Designing a minibinder for a Segniliparus TetR regulator

Our target is a TetR family transcriptional regulator from Segniliparus.

Here is its sequence: MTTALVSQNQPDQQHQPGLRERKRTACAAQIHEAAIRLVAEHGYEAVTIAQIAETAAVSPKTVFNYWGSKDGAILGVGETGPDSAWSQAYLAPENTDHFGPIIDLLATRSAGQRQEHARLMLRVFQEQPRLVGLRLAHAAETAEAFAALCAAKLGQLRPDHDAQKLAQEARLIVSIALAVARHAWQEWARDEDGRPLETHLATSLELHQKLCNDMISANGGKQ

And here is the starting minibinder: MSPEGYIKFSIVFMKIYKFYTDKVEYLEKTATSEEDLEKLRRYKKVYDELQPILNDIMFDASL

Predicted complex (target, then binder):
Amino acid sequence: MTTALVSQNQPDQQHQPGLRERKRTACAAQIHEAAIRLVAEHGYEAVTIAQIAETAAVSPKTVFNYWGSKDGAILGVGETGPDSAWSQAYLAPENTDHFGPIIDLLATRSAGQRQEHARLMLRVFQEQPRLVGLRLAHAAETAEAFAALCAAKLGQLRPDHDAQKLAQEARLIVSIALAVARHAWQEWARDEDGRPLETHLATSLELHQKLCNDMISANGGKQ
Amino acid sequence: MSPEGYIKFSIVFMKIYKFYTDKVEYLEKTATSEEDLEKLRRYKKVYDELQPILNDIMFDASL
């Protein structure tokens, strides 16, 4: 299931597993959006959990339950790596694809970033540069979590292969997925026509697939 | 990189970014002399070189 892409204009699925999870994610996002608007407008020190809660129309206990702290609400980060439900689906025996879901999830995470959200985050980061560093550290831990999950999946698919070599392969897979997403982000930043990030992600994914097909063709279709 | 390393880097970079942003914004509004226009060109060059770096930081921060 493509979670971040569906948050923008998700119209067409009437029955989906994880409806409670989607409602929980939307509430968490509303609290985060309230936090970054308040901090961008009033400054980090002036903003309290109570103000975030009031703006998001939830209790302060709910803010703590979702984000754990003021910094957590502002940064919009919880645990590292993909959520438990996504991880269980990825590792389930029904899934035989170790690569596609990783690149889709990372691309989907980036595509959920609206330009207004990015501008507010930049203002927050300029006001409190320490928060940039904390967010980058969390992003690095997230990439490591994805690599570990990918390595676990490779171990299921190739149980007789060397675990250290599979872990090395998993780290490369995550690096490639991040490169595709980063390419889309960079093309989006250069785009004078103002096309949305989602359009650039779709293009970068298509280009990645084309490069893979070209490499196969260049090798004479070797099996 | 350690979490402490990310924090130290971020503080230094954001201070540099703010300095050049403030200088460019000020001179864009006020520069009329050739001396000030030359300053604007020099500061703008560095400001422009910082933009790709900031964009990559914002991508990494979006993960």
């Amino acid at each position: 299931m493509t979670t971040a892409l569906v948050s923008q204009n998700q119209p067409d699925q009437q029955h989906q597993p994880g409806l409670r999870e989607r409602k929980r994610t939307a509430c968490a996002a509303q609290i985060h959006e309230a936090a970054i608007r308040l901090v961008a407008e009033h400054g980090y020190e002036a903003v309290t959990i109570a103000q975030i809660a009031e703006t998001a129309a939830v209790s302060p206990k709910t803010v703590f339950n979702y984000w754990g702290s003021k910094d957590g609400a502002i940064l919009g980060v919880g645990e590292t790596g993909p959520d438990s439900a996504w991880s269980q689906a990825y590792l389930a025996p029904e899934n035989t694809d170790h690569f596609g879901p990783i690149i889709d999830l990372l691309a989907t995470r980036s595509a959920g970033q609206r330009q207004e959200h990015a501008r507010l985050m930049l203002r927050v980061f300029q006001e409190q540069p320490r928060l940039v560093g904390l967010r980058l550290a969390h992003a690095a831990e997230t990439a490591e979590a994805f690599a570990a999950l990918c390595a676990a999946k490779l171990g299921q698919l190739r149980p007789d292969h060397d675990a250290q070599k599979l872990a090395q392969e998993a780290r490369l897979i995550v690096s490639i997925a991040l490169a595709v997403a980063r390419h889309a982000w960079q093309e989006w930043a250069r785009d004078e026509d103002g096309r949305p990030l989602e359009t650039h992600l779709a293009t970068s994914l298509e280009l990645h697939q084309k490069l893979c097909n070209d490499m196969i063709s260049a090798n004479g279709g070797k099996q | 990189m350690s979490p402490e390393g990310y924090i130290k880097f971020s503080i230094v970079f954001m201070k540099i970014y703010k300095f050049y942003t403030d200088k460019v914004e000020y001179l864009e509004k006020t520069a009329t002399s050739e001396e000030d226009l030359e300053k604007l060109r020099r500061y703008k060059k560095v400001y422009d070189e910082l933009q790709p770096i900031l964009n990559d930081i914002m991508f990494d921060a979006s993960l």

All the structures and binding effects we discuss are computed predictions, and none is an experimental measurement.

We begin with the binder swap M58→L, which is predicted to be harmless. On the binder's second helix, methionine touches the target's M121, L122 and F125, while the shorter leucine reaches only F125. A smaller hydrophobic side chain seems sufficient but offers no advantage, so we keep methionine.

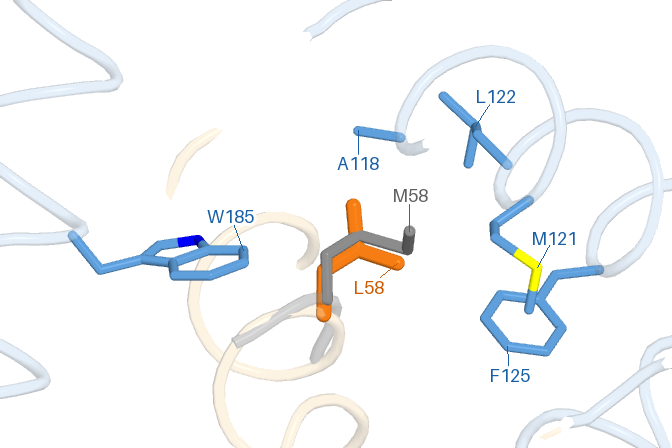
M58→L near target M121, L122 and F125, with the old side chain gray, the new one orange and target residues blue. Each close-up shows one of several predicted models, with close polar atoms joined by dashes; a bond that most other predictions lack is treated as absent in the text.

Next comes F59→E, and predicted binding is far weaker. Phenylalanine lies against the target's A181, R182 and W185, and with glutamate the binder has no reliable placement. A charged group probably cannot replace that broad nonpolar ring, even with an arginine nearby. F59 stays.

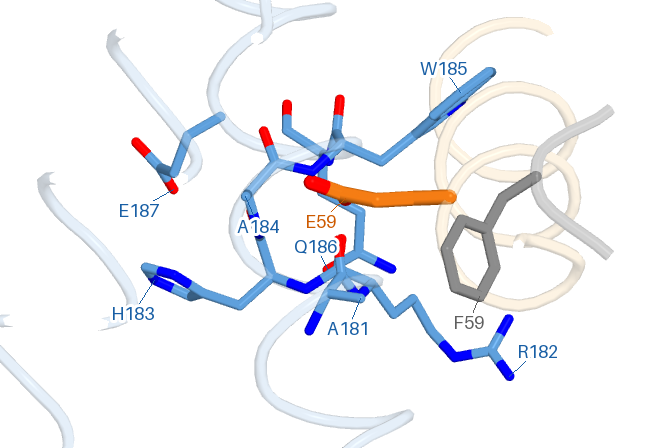
F59→E overlaid on the earlier pose, beside target A181, R182 and W185.

With M14→Y, predicted binding is essentially unchanged. This first-helix methionine meets the target's F125, Q126, P129 and V132. Tyrosine keeps all but F125, which suggests that its ring covers much the same surface. We stay with methionine.

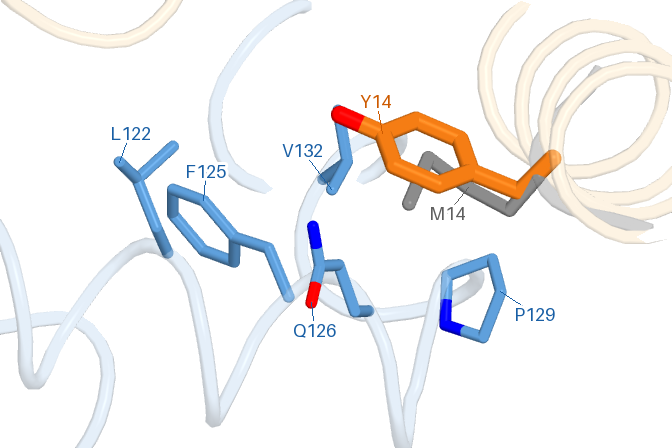
M14→Y among target F125, Q126, P129 and V132.

The swap S10→R is predicted to be very harmful. Serine sits against the target's V132 and hydrogen bonds to the backbone of G133. The variant's position is uncertain, but arginine is plausibly too large for such a close approach. We keep serine.

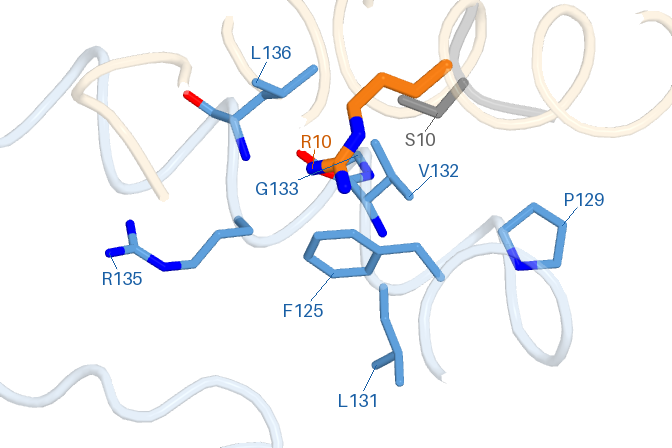
S10→R superimposed on the earlier pose, near target V132, G133 and L136.

Now take D60→I, which ranks higher. Aspartate forms a salt bridge with the target's R182, whereas isoleucine leans on the target's L136. The binder's D56 takes over the bridge, giving up its hydrogen bond to target Q186. Adding a hydrophobic contact while preserving a charge pair may explain the gain. This becomes the best design so far.

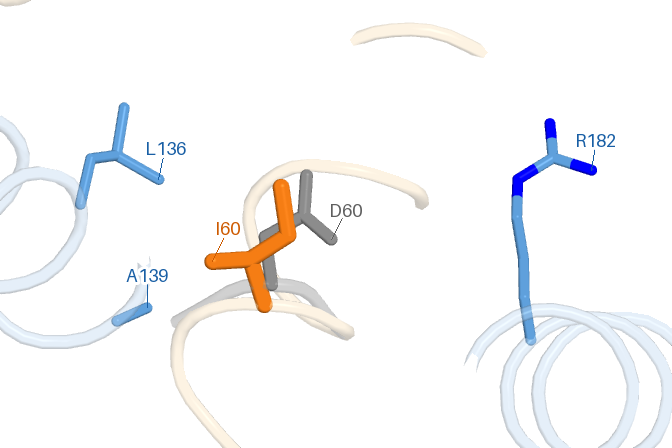
D60→I with target L136, A139 and R182.

On that background, Y6→K is predicted to be harmless. Tyrosine spreads over the target's G133, L136, A137 and A140, while lysine finds no lasting partner. The binder's I7, I11 and M14 pick up contacts, perhaps compensating. The swap is not carried forward.

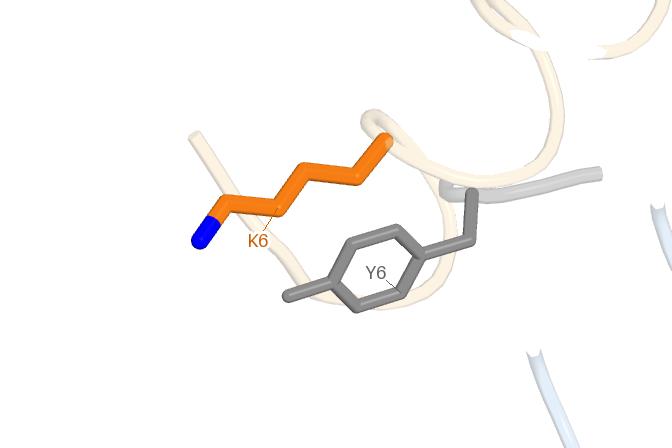
Y6→K, with the old binder superimposed on the new pose.

S10→I is expected to give a weaker binder. Isoleucine touches the target's V132 and L136 but lacks serine's hydrogen bond to G133, and the binder's Y6 loses contact with target G133, L136 and A137. Contacts form elsewhere, yet the added bulk seems to unsettle this patch, so serine remains.

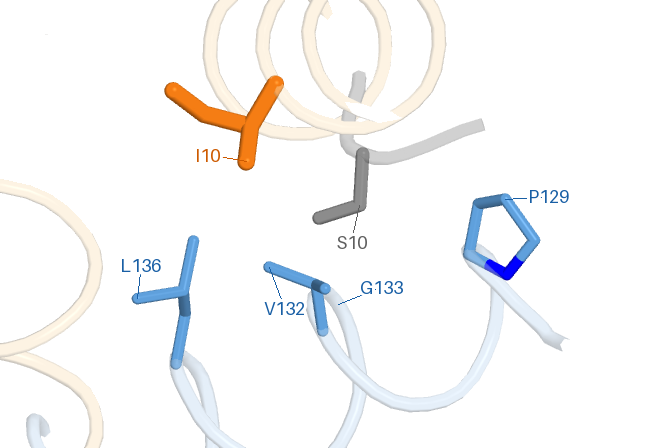
S10→I beside target V132, G133 and L136.

The next trial pairs I7→R with Y17→D and ranks far lower. Beforehand, the binder's I7 rests on target G133, and its Y17 only grazes target L122 and Q126. Both swaps introduce charge, but with no dependable model of the complex we cannot blame either one. Both are dropped.

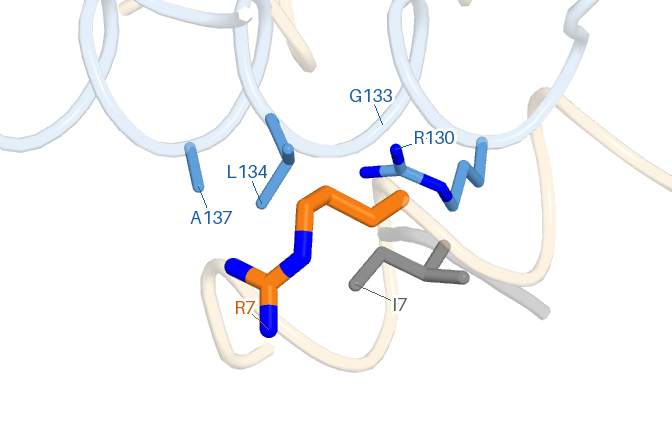
I7→R overlaid on the earlier pose, near target R130, G133 and L134.

I60→R is predicted to diminish binding sharply. Isoleucine touches the target's L136, while the arginine variant cannot be placed with confidence. Since aspartate here can pair with the target's R182, repulsion between positive charges is a reasonable guess. We keep I60.

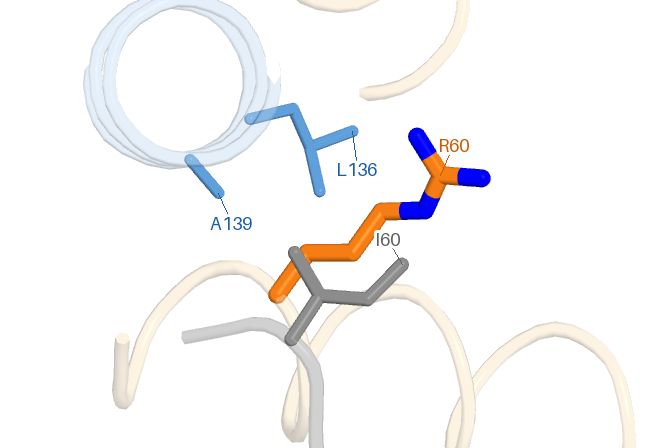
I60→R set on the earlier pose, beside target L136 and A139.

Combining M14→R with N55→G makes predicted binding much weaker. The binder's M14 covers the target patch around F125 and P129, and its N55 hydrogen bonds to target W185. No trustworthy arrangement emerges for the variant. Burying a charge could be costly, as could loosening a helix with glycine, and we take neither swap.

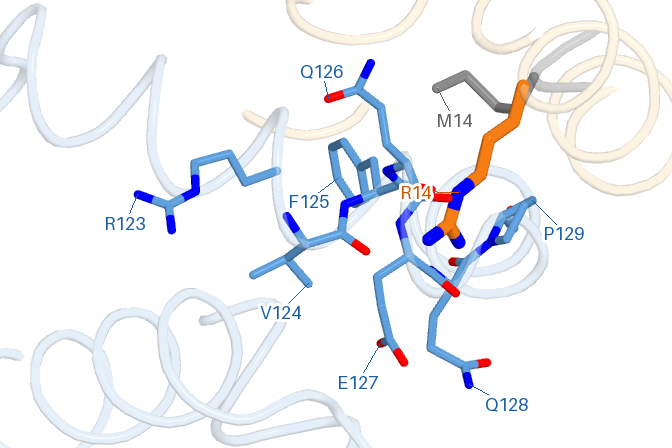
M14→R on the earlier pose, near target F125, Q126 and P129.

Together, P3→L and T21→S are predicted to boost binding. On the first helix, proline only brushes the target's A137, whereas leucine settles against L134. Threonine has no steady partner, and serine just skims target Q126. The new hydrophobic contact may help, but this trial does not separate the swaps. Both join I60 in the best design so far.

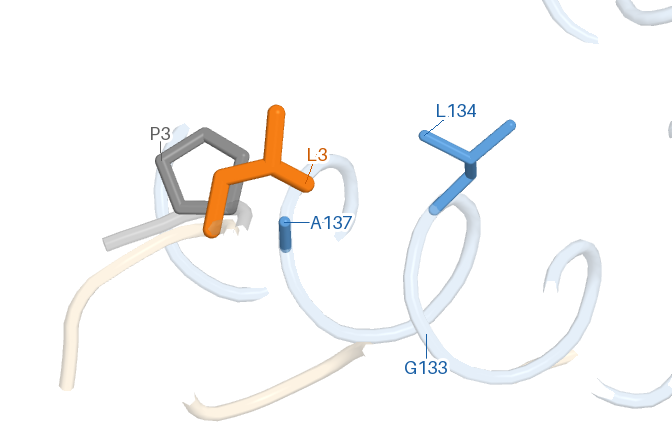
P3→L beside target G133, L134 and A137.

We then try N55→R with F59→N, and the design ranks far lower. This removes the side chain that hydrogen bonds to target W185 and the ring that covers target A181, R182 and W185, leaving the binding geometry unresolved. The earlier glutamate swap makes loss of the ring a likely contributor. Neither is kept.

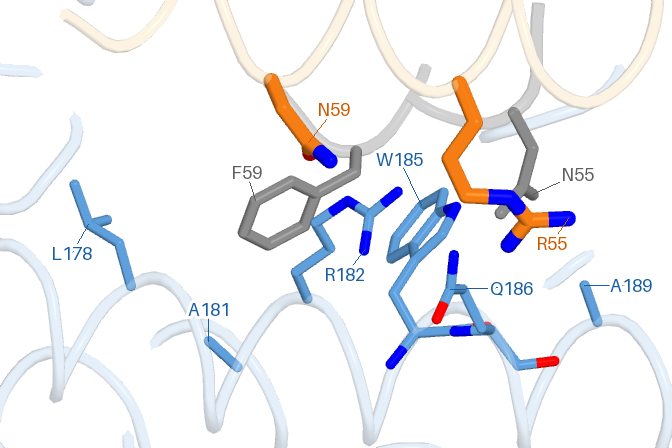
N55→R and F59→N overlaid on the earlier pose, near target A181, R182 and W185.

A61→F is expected to make a much weaker binder. Alanine tucks against the target's F125, and its backbone hydrogen bonds to target R135. There is no convincing placement with phenylalanine, probably because the space is too tight for a ring. Alanine stays.

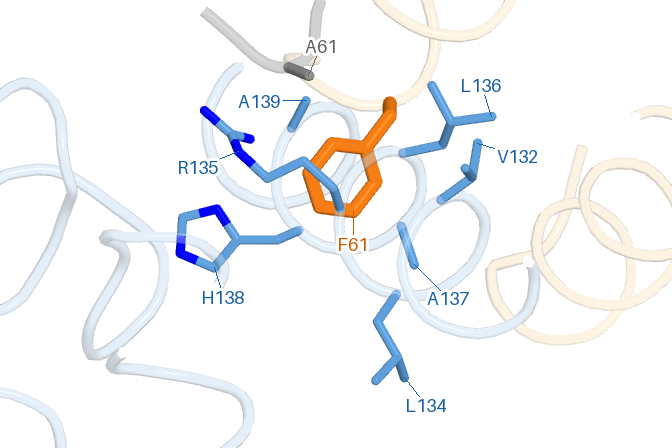
A61→F superimposed on the earlier pose, among target V132, R135 and L136.

The pair M58→Y and S62→L is predicted to be very harmful. Tyrosine hydrogen bonds to the target's Q113 and H117 but loses methionine's contacts with L122 and F125. Leucine meets target Q113, giving up serine's contact with W185 and backbone hydrogen bond to R109. The binder's N55 also loses its bonds to target W185. The new contacts apparently cannot repay these losses, and we discard the pair.

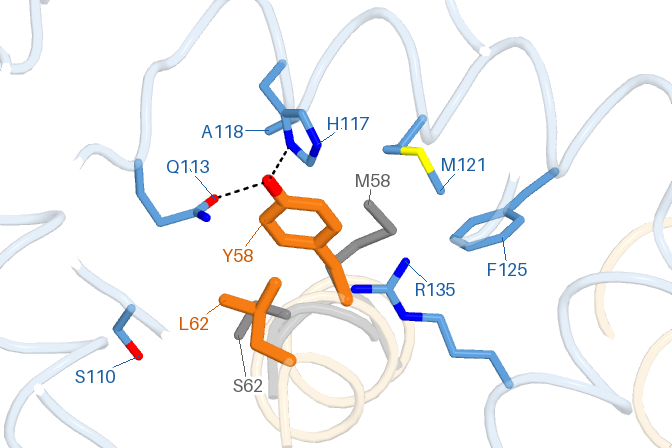
M58→Y and S62→L with target Q113, H117, M121 and F125.

Predicted binding is also far weaker for S10→I with S62→Y. In the best design so far, these serines lie close to the target, at V132 and G133 and at R109 and W185 respectively. The variant's contacts are uncertain. Isoleucine was unfavorable alone, and tyrosine may add crowding, so both serines remain.

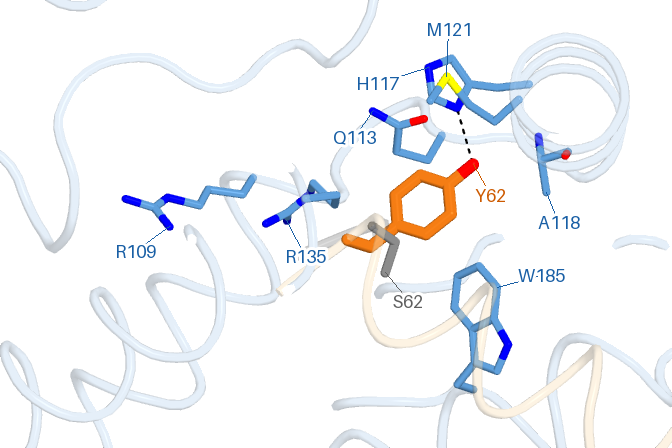
S62→Y near target R109, Q113 and W185.

With L3→V and F59→W, the design ranks lower. Valine touches the target's A137 instead of L134. Tryptophan keeps phenylalanine's partners and adds target L178. These contacts do not explain the decline or tell us which swap causes it, and we keep neither.

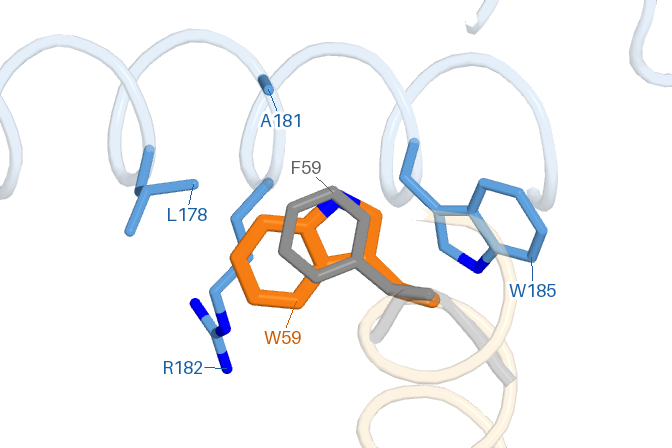
F59→W against target L178, A181, R182 and W185.

Now I60→D restores the starting residue, and predicted binding is stronger. Aspartate trades the contact with target L136 for the salt bridge to R182, while the binder's L3 moves from target L134 to A140. Notice that the opposite swap also ranked higher earlier. The arrival of L3 and S21 in the binder may have changed the preference, though the contacts do not settle why. This becomes the best design so far.

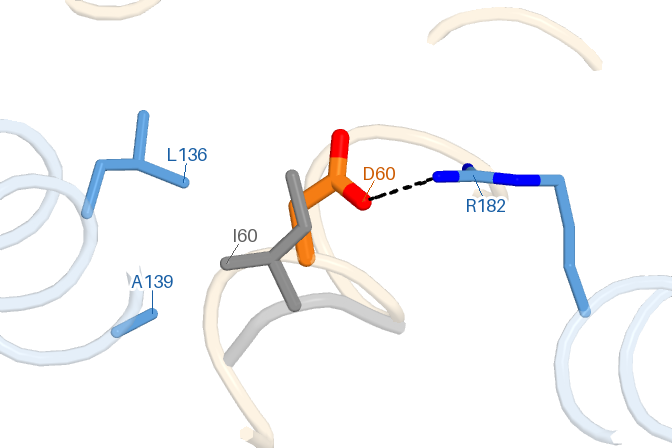
I60→D with target L136, A139 and R182.

N55→A is predicted to be harmless. Alanine loses the side-chain hydrogen bond to the target's W185 but preserves the backbone one, suggesting that the amide is dispensable. With nothing gained, we keep asparagine.

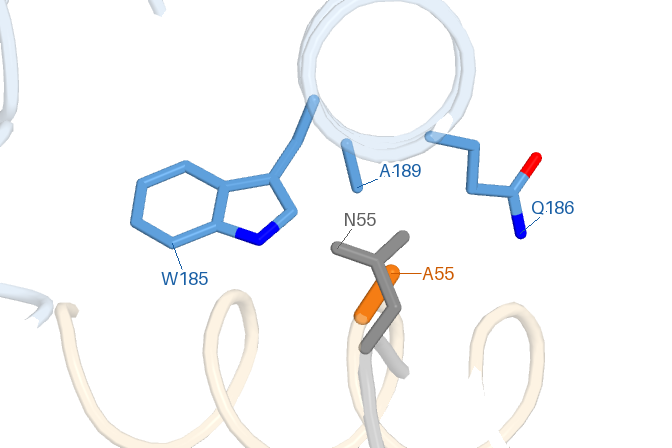
N55→A beside target W185, Q186 and A189.

The overall best design therefore carries just P3→L and T21→S, and it is expected to be a far stronger binder than the start.

Here is its sequence: MSLEGYIKFSIVFMKIYKFYSDKVEYLEKTATSEEDLEKLRRYKKVYDELQPILNDIMFDASL

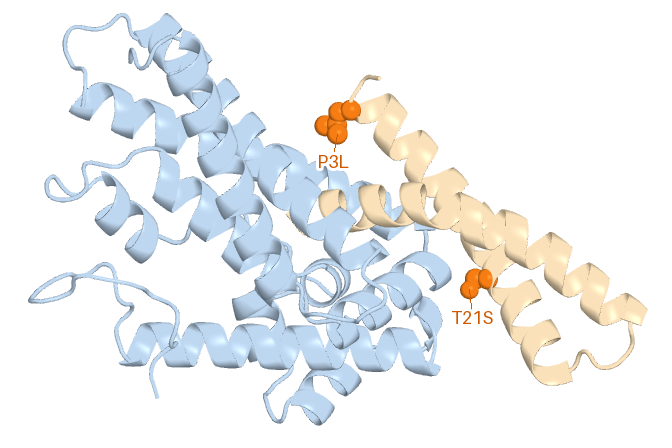
The final complex, with the target pale blue, the binder pale orange and side chains that differ from the start as orange spheres.

So what does this target want? The predictions favor a largely hydrophobic face across both binder helices. On the second, they favor phenylalanine at 59 against target A181, R182 and W185, methionine or leucine at 58 against target F125, and a small alanine at 61. Binder position 60 accepts isoleucine, but in the final setting prefers aspartate paired with target R182. At binder position 55, alanine serves about as well as asparagine.

On the first helix, the predictions favor methionine or tyrosine at 14 over target P129, a small serine at 10, and leucine at 3 together with serine at 21. The binder's Y6 appears replaceable. They argue against bulk at binder positions 10 and 61, polar replacements for F59, arginine at 60, and enlarging 58 and 62 together.